A glutamate near the end of the target's last helix stands out in this site, with charged antibody side chains gathered around it. The target is subunit IIB of a PTS sugar transporter from Clostridia, and the binder is an antibody Fv.

Target sequence: MAKRYTILCACGSSIATSTMVAAKLNDLLQKNNIEATIKKTTYGELDKEVKQLNPDLILSSTNLKEDFGVPCLNALPYLTGVGRAQLDQQILDILKELDK

Starting Fv: VH: EVKLHQSGAELVNPGASVKISCKAPGYSFKWLGMEWVKQRPGHGLEWIGEIRPRKGRINYNEKFKDKATFTADTSSNTAYMQLSSLTSDDSAVYYCAKASSAYWGQGTTVTVSS VL: DIELTQSPSSMYASLGERVTITCKASQDIKNRLNWFQQKPGKSPKTLIYHTTSLHDGVPSRFSGSGSGQDYSLIISSLEFEDMGIYYCLQYYKNINTFGGGTKLELK

Predicted starting complex, target first:
Amino acid sequence: MAKRYTILCACGSSIATSTMVAAKLNDLLQKNNIEATIKKTTYGELDKEVKQLNPDLILSSTNLKEDFGVPCLNALPYLTGVGRAQLDQQILDILKELDK
Amino acid sequence: EVKLHQSGAELVNPGASVKISCKAPGYSFKWLGMEWVKQRPGHGLEWIGEIRPRKGRINYNEKFKDKATFTADTSSNTAYMQLSSLTSDDSAVYYCAKASSAYWGQGTTVTVSS
Amino acid sequence: DIELTQSPSSMYASLGERVTITCKASQDIKNRLNWFQQKPGKSPKTLIYHTTSLHDGVPSRFSGSGSGQDYSLIISSLEFEDMGIYYCLQYYKNINTFGGGTKLELK
């Protein structure tokens, strides 16, 4: 049974950054026939959004120090283009594991 | 770039055990976990299994379930594989890898003396 | 376990030649297939992930295709540095498996 995921894309104050991350994530998910709700947020709202939405995965444009009890990956490769393939595979790996 | 670093080569007696380590700094080790792969000289790659530390889930390829034991130390981002009851068939290079084998360690050569 | 049958097991090809390596799965693996290259004495290196996606830094002469049970790695114009052993890996279910490998040698 295919699982629908909730994924947060967190950034500082720049909506352009989280929009780029969300766009790259959506491309990956569609290519792999994965259904997800993608929400954009800021670091300041992240703790509140995690508690409210109980997401399956957080993508952040920087390394987050707080442990939210939810997988968190650094999405900088989607912005720089360096290490993009590795990030794709890490995302797919985490989502596959959540189905088990 | 993430680099997996494995412990050094081992020369061991038949019937003994060996424990190989794989250090994975710079990524979310407790969520991503680790995979292990065997390659005998002149042979292809064999997937041994995986561990996911945060979930506590371990999958062994059936062929290796009585040979390999996986553990992990999330505080040091280190995965371990112990091989038991060693025979000459266990002489191989062993790799750690992650994210569907996207990252690879440098390999650890295990030689079981005759 | 899901078996991967990789063909050919070995081959010789000339510089500039188009090379095709195939990987057939014992069941539909939903495009969860990666390709690796291994040089003598070195760890495997990822070329293609999830059937068609080129890994970072891999030359564009490499491509992947396929679906269902049938998958291919294509080198459009063989170069000297492409010599080595190529492996496919499926990761569809809980147990991953490798193909038997293809040794590629230059004439």

Every structure and outcome here is a model's prediction, and none comes from an experiment. Antibody residues are marked VH or VL and numbered sequentially along each chain; unmarked residues belong to the target.

That glutamate, Glu97, starts out in salt bridges with VH Arg52 and VH Arg57. CDR-H1 lies along Gly69 to Cys72, while CDR-H3 and CDR-L2 meet the helix around Ala85 and Gln89. Each mutant is made from and compared with the parent sequence, the best design so far.

## VH Ser28Glu

In CDR-H1, VH Ser28 hydrogen-bonds to the backbone of Cys72. The predicted effect of glutamate is positive, and this mutant becomes the parent sequence.

VH Glu28 rests against Leu73 and bonds to the Asn74 backbone, while neighbouring VH Tyr27 gains contact with Asn63 and Leu73. The longer side chain probably reaches further along the target strand and helps seat the loop.

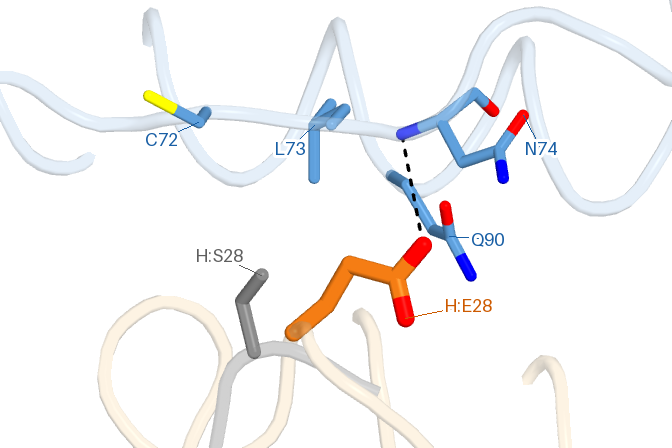
VH Ser28Glu beside Cys72, Leu73 and Asn74, with the old side chain gray, the new one orange and target residues blue. Only one of the repeated predictions is pictured each time, with dashes for its possible hydrogen bonds; the text follows the consensus of the predictions, so the two can differ.

## VH Tyr27Ile and VH Arg52Glu

VH Tyr27 lies against Asn63, Leu64, Cys72 and Leu73 and bonds to the Leu64 backbone. VH Arg52, in CDR-H2, forms salt bridges with Asp93 and Glu97. Together the mutations have a strongly negative predicted effect.

The model cannot place this mutant reliably. Glutamate would likely repel the target's acids, and isoleucine lacks tyrosine's ring and hydroxyl, but these costs cannot be separated.

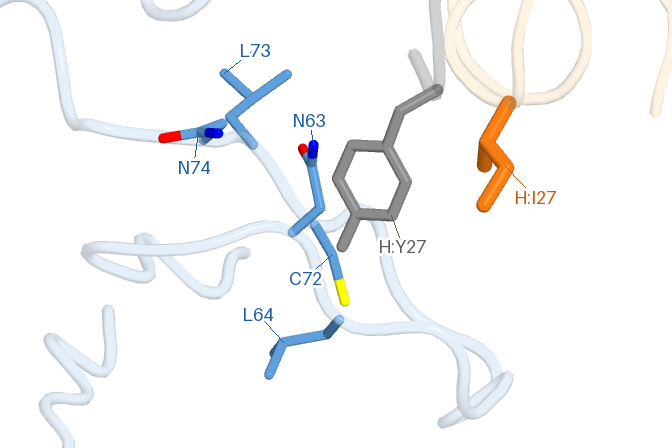
VH Tyr27Ile with Asn63, Leu64, Cys72 and Leu73.

## VH Lys55Phe

VH Lys55 in CDR-H2 only grazes Glu97. With phenylalanine the predicted effect is positive, so the mutation joins VH Ser28Glu in the parent sequence.

The ring settles among Pro71, Ile94, Glu97 and Leu98, apparently covering a largely hydrophobic patch that lysine leaves unused. Elsewhere, VL Arg32 picks up a salt bridge to Asp99.

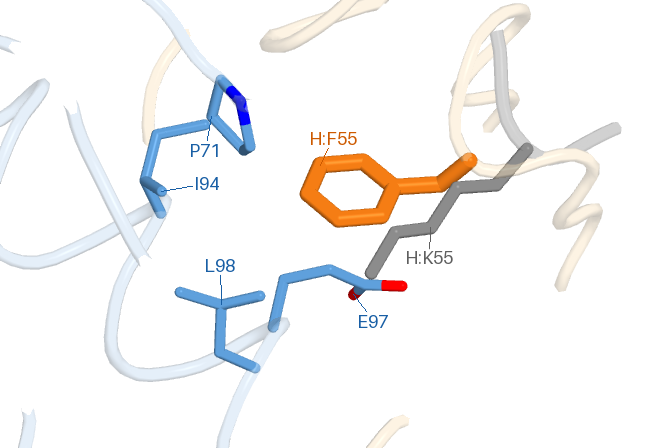
VH Lys55Phe with Pro71, Ile94, Glu97 and Leu98.

## VL Arg32Tyr

From CDR-L1, VL Arg32 leans on Lys96 and pairs with Asp99. Tyrosine has a negative predicted effect and is not kept.

It still contacts Lys96 but cannot form the salt bridge. Losing that attraction may outweigh any relief from removing a positive charge beside the lysine.

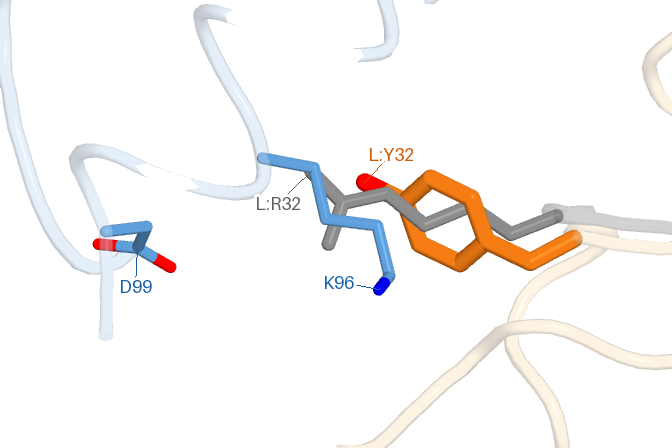
VL Arg32Tyr with Lys96 and Asp99.

## VL His55Asn

VL His55 in CDR-L2 touches Ala85 and hydrogen-bonds to Gln89. The predicted effect of asparagine is neutral, and histidine stays.

Asparagine keeps the Gln89 bond and gives up the Ala85 contact, while the VH Ser100 backbone gains a bond to Asp93. A smaller polar group seems sufficient here.

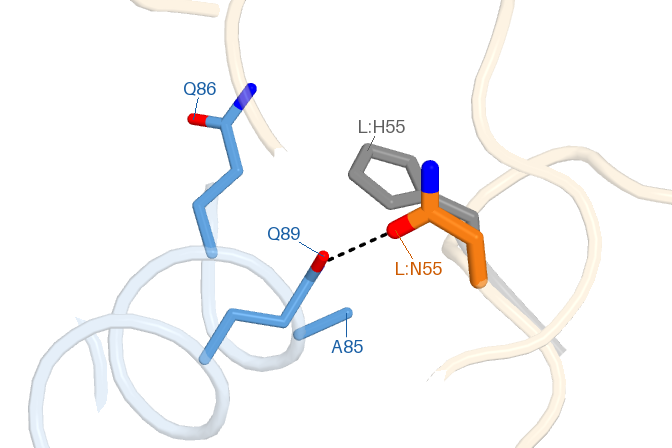
VL His55Asn with Ala85, Gln86 and Gln89.

## VL Ser53Tyr and VL Asp56Glu

In CDR-L2, VL Ser53 brushes Lys31, while VL Asp56 pairs with Arg84, rests on Ala85 and bonds to its backbone. For the double mutant, the predicted effect is negative.

The tyrosine reaches Lys31 and bonds to Asn32. The glutamate shifts to Gly83, leaving Arg84 and Ala85. Its extra length may fit the start of the helix less well, though the tyrosine could also be responsible.

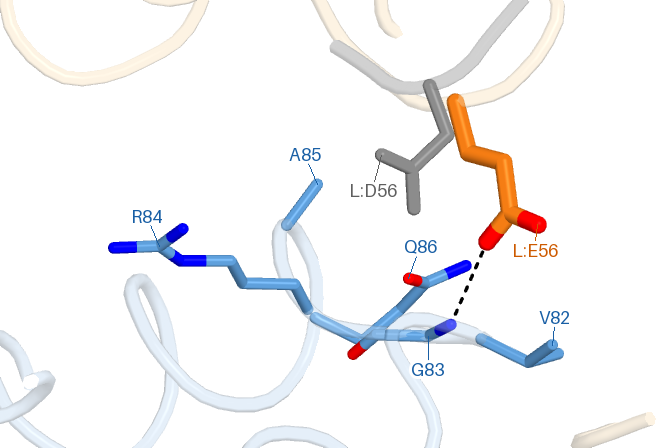
VL Asp56Glu with Gly83, Arg84 and Ala85.

## VL Asp56Ile

Here VL Asp56, the partner of Arg84 and Ala85, changes alone. Isoleucine has a strongly negative predicted effect.

No dependable binding arrangement emerges. A carboxylate suits the exposed backbone amides at the start of a helix, and a branched hydrocarbon would plausibly leave them without a partner.

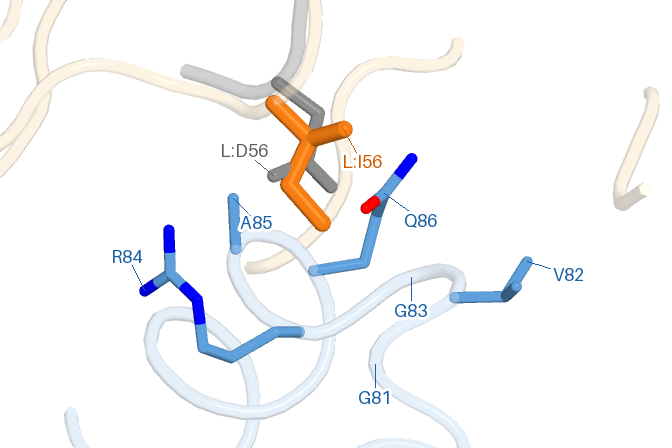
VL Asp56Ile laid onto the parent's pose, near Gly83, Arg84 and Ala85.

## VH Glu28Gln and VL Asp56Leu

This mutant removes the acid of VH Glu28, at Leu73 and Asn74, and that of VL Asp56, at Arg84 and Ala85. The predicted effect is negative by a wide margin.

The Fv's placement is again uncertain. The result agrees with a need for polarity at VL position 56, but the share due to glutamine is unknown.

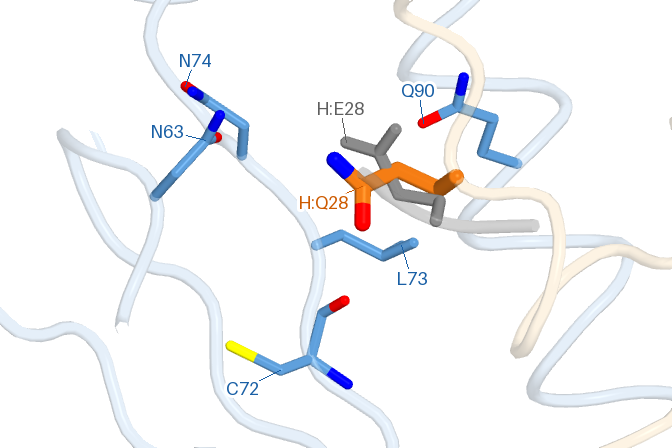
VH Glu28Gln laid onto the parent's pose, near Cys72, Leu73 and Asn74.

## VH Tyr27Arg and VL Leu54Tyr

VH Tyr27 spans Asn63, Leu64 and the strand from Cys72 to Asn74, whereas VL Leu54 hardly meets Arg84. Replacing both gives a negative predicted effect.

The arginine only skims Leu64 and Lys65, and the new tyrosine makes little contact with Ala85. VL Arg32 also leaves Lys96 and Asp99. Lost aromatic packing in CDR-H1 is a likely cause, although neither mutation is tested alone.

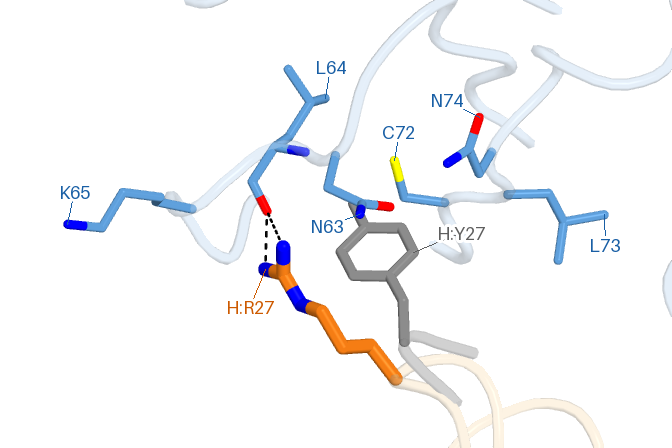
VH Tyr27Arg with Asn63, Leu64, Lys65 and Leu73.

## VH Arg54Leu

VH Arg54 in CDR-H2 makes a salt bridge with Asp67. The predicted effect of leucine is large and negative.

Leucine finds no lasting contact. VH Lys30 also loses Asp67, and VH Tyr27 loses its bond to Leu64, suggesting that the arginine helps hold this whole target loop against VH.

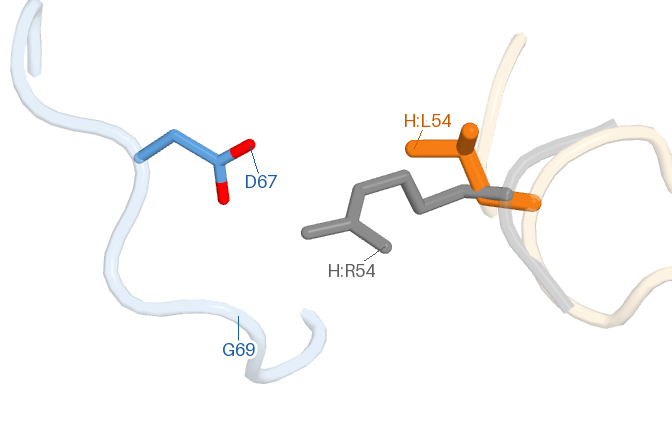
VH Arg54Leu with Asp67 and Gly69.

## VH Arg54His and VH Arg57Lys

These CDR-H2 arginines both face acids, VH Arg54 pairing with Asp67 and VH Arg57 with Glu97. The mutant shows a strongly negative predicted effect.

Lysine preserves the Glu97 bridge, though it sits near the like charge of Lys100. Histidine merely brushes Gly69, and VH Glu28 loses Leu73 and Asn74. As with leucine, the missing Asp67 bridge is the main suspect, since histidine is shorter than arginine and mostly uncharged.

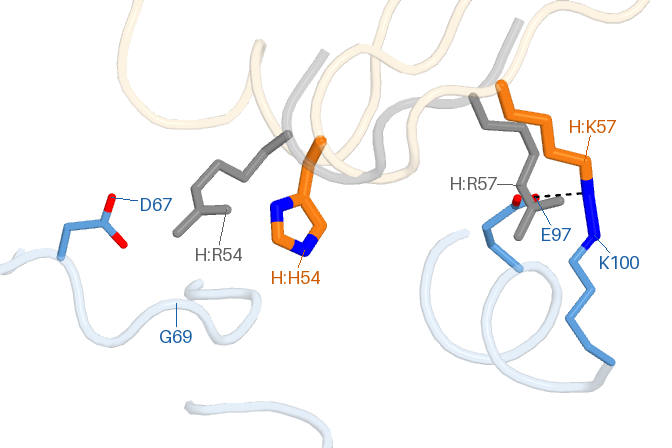
VH Arg54His and VH Arg57Lys with Asp67, Gly69, Glu97 and Lys100.

## VH Leu32Phe and VH Arg52Glu

VH Leu32 in CDR-H1 nestles against Leu73, Gln90 and Ile94, and VH Arg52 bridges Asp93 and Glu97. The predicted effect is strongly negative.

The model settles on no reliable complex. Both mutants carrying VH Arg52Glu end this way, which points to charge repulsion, though crowding by phenylalanine may contribute.

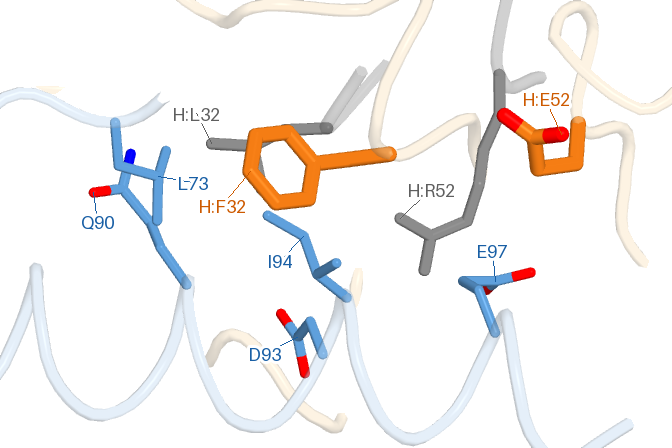
VH Leu32Phe and VH Arg52Glu with Leu73, Asp93, Ile94 and Glu97.

## VH Ser100Gly

In CDR-H3, VH Ser100 hydrogen-bonds to Asp93. Removing its side chain has a negative predicted effect.

Glycine loses that bond and retains only a faint contact with Gln89, while VH Ala99 comes away from Gln90. Both the missing hydroxyl and a more flexible loop could matter.

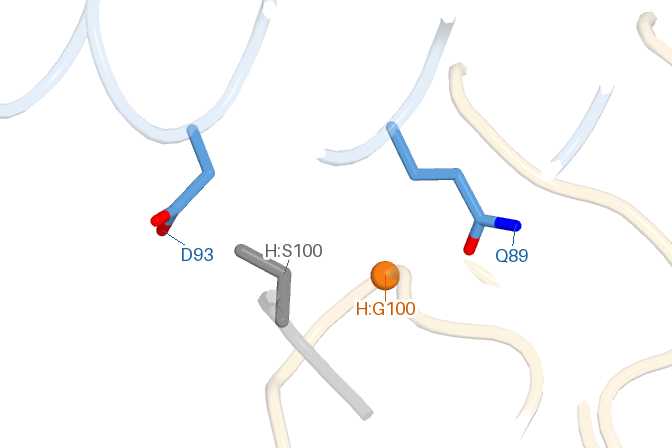
VH Ser100Gly with Gln89 and Asp93.

## VH Arg57Tyr

VH Arg57 lies along Glu97 and pairs with its carboxylate. With tyrosine in its place, the predicted effect is negative.

The ring scarcely reaches Glu97. This position seems to call for positive charge, which lysine could supply and tyrosine cannot.

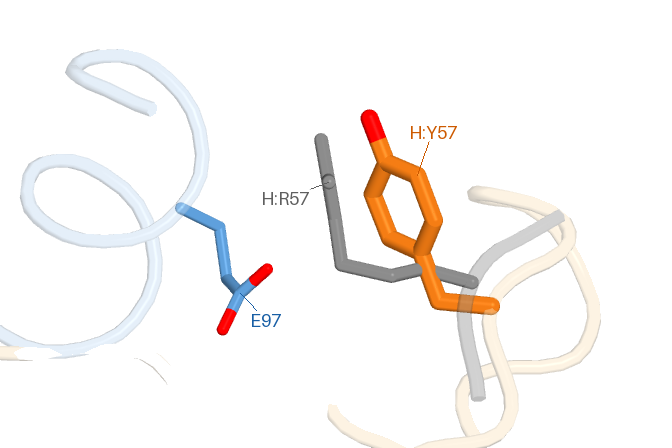
VH Arg57Tyr with Glu97.

## VH Tyr103Val

At the end of CDR-H3, VH Tyr103 contacts Gln86 and hydrogen-bonds to Gln90. Valine is essentially neutral in the prediction, and the parent sequence is unchanged.

The smaller residue still meets Gln86 but makes no bond to Gln90, so that bond appears dispensable.

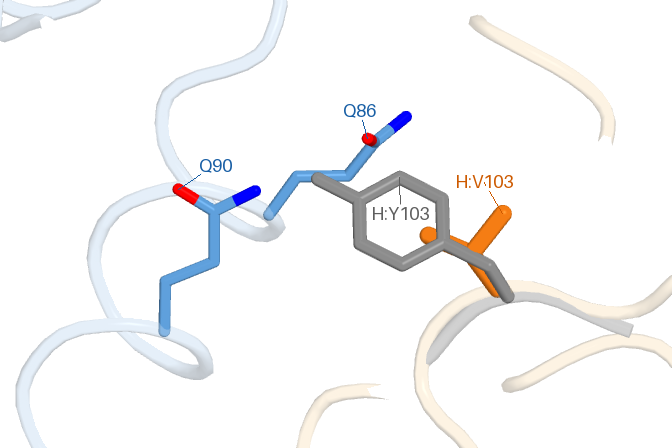
VH Tyr103Val with Gln86 and Gln90.

## VL Asn34Ser

VL Asn34 in CDR-L1 has only marginal contact with Gln89. The predicted effect of serine is negative.

Serine touches Gln89 just as lightly, so the local contacts do not explain the result. VL Arg32 loses its Asp99 salt bridge, which may reflect an indirect shift of the loop.

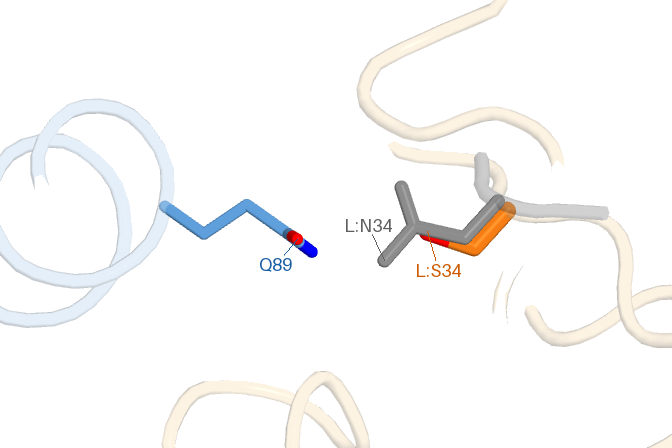
VL Asn34Ser with Gln89.

## VL Tyr49Thr

The framework residue VL Tyr49 covers Ala85, Asp88 and Gln89 and hydrogen-bonds to Arg84 and Asp88. Threonine brings a negative predicted effect.

Only the Gln89 contact survives, and VL His55 loses its hold on Ala85 and Gln89. Threonine is probably too short to cover this face of the helix.

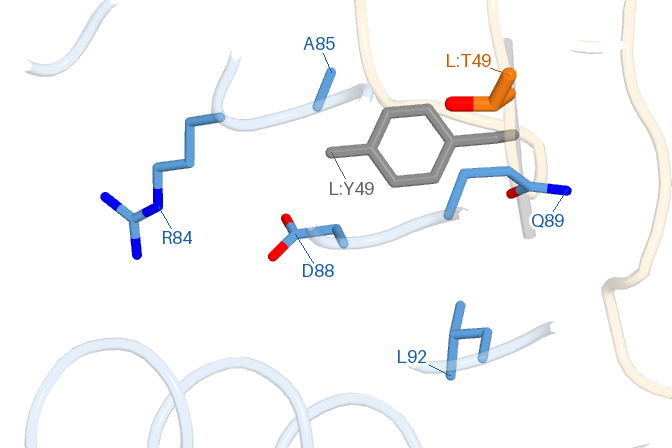
VL Tyr49Thr with Arg84, Ala85, Asp88 and Gln89.

## VH Tyr103Trp and VL Tyr91Asp

VH Tyr103 meets Gln86 and Gln90, while VL Tyr91 in CDR-L3 lightly touches Leu92 and Lys96. The predicted effect is positive, and both mutations enter the parent sequence.

Tryptophan has no persistent target contact, and VL Asp91 makes a backbone hydrogen bond with Lys96. CDR-H3 changes its grip: VH Lys98 gains a salt bridge to Asp93 and VH Ser100 presses against Gln89 and Asp93, as VH Ala99 and VH Ala102 lose contacts.

This rearrangement, or an acid near Lys96, may explain the gain, but neither mutation can be credited alone. The backbone bond is unlikely to suffice, since it also appears in several poorer mutants.

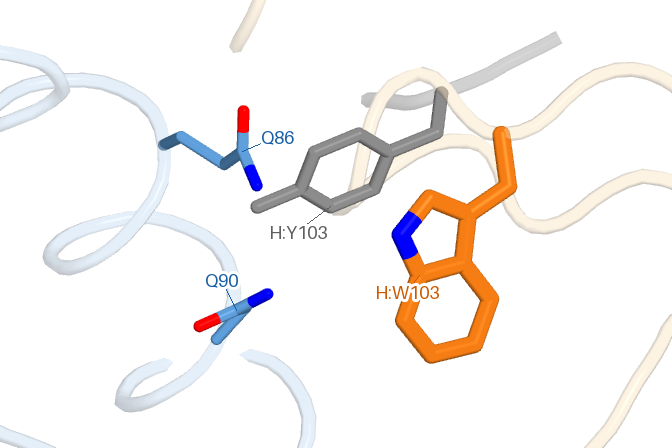
VH Tyr103Trp with Gln86 and Gln90.

## The resulting design

The best design carries VH Ser28Glu, VH Lys55Phe, VH Tyr103Trp and VL Tyr91Asp. Relative to the start, their combined predicted effect is strongly positive, and the interface is modelled with confidence.

Final Fv: VH: EVKLHQSGAELVNPGASVKISCKAPGYEFKWLGMEWVKQRPGHGLEWIGEIRPRFGRINYNEKFKDKATFTADTSSNTAYMQLSSLTSDDSAVYYCAKASSAWWGQGTTVTVSS VL: DIELTQSPSSMYASLGERVTITCKASQDIKNRLNWFQQKPGKSPKTLIYHTTSLHDGVPSRFSGSGSGQDYSLIISSLEFEDMGIYYCLQDYKNINTFGGGTKLELK

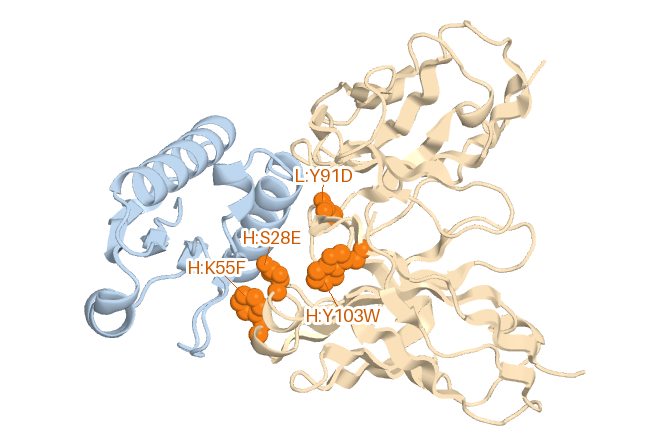
The final complex, with the target pale blue, the binder pale orange and side chains that differ from the start as orange spheres.

## What this target wants

The predictions favor long, positively charged side chains facing the target's acids: VH Arg54 at Asp67, VH Arg52 at Asp93 and Glu97, and VH Arg57 at Glu97. VH Lys98 and the hydroxyl of VH Ser100 also engage Asp93.

Between those acids, they favor hydrophobic cover, most clearly VH Phe55 over Pro71, Ile94 and Leu98, alongside VH Tyr27, VH Trp31 and VH Leu32. VH Glu28 adds the reach to bond with the Asn74 backbone.

On the other side, the preferred residues are an aromatic VL Tyr49 along the helix, a short acidic VL Asp56 at its start, and VL Arg32 near Lys96. The final model lacks the salt bridges to Arg84 and Asp99, so those pairings cannot be the whole explanation. VL position 55 and VH position 103 are more tolerant.

The predictions argue against removing the CDR-H2 arginines or reversing their charge, placing a hydrophobic residue at VL position 56, and shrinking VL Tyr49, VL Asn34 or VH Ser100. An added ring is favored where it covers an unused nonpolar patch, and disfavored where it replaces a salt bridge.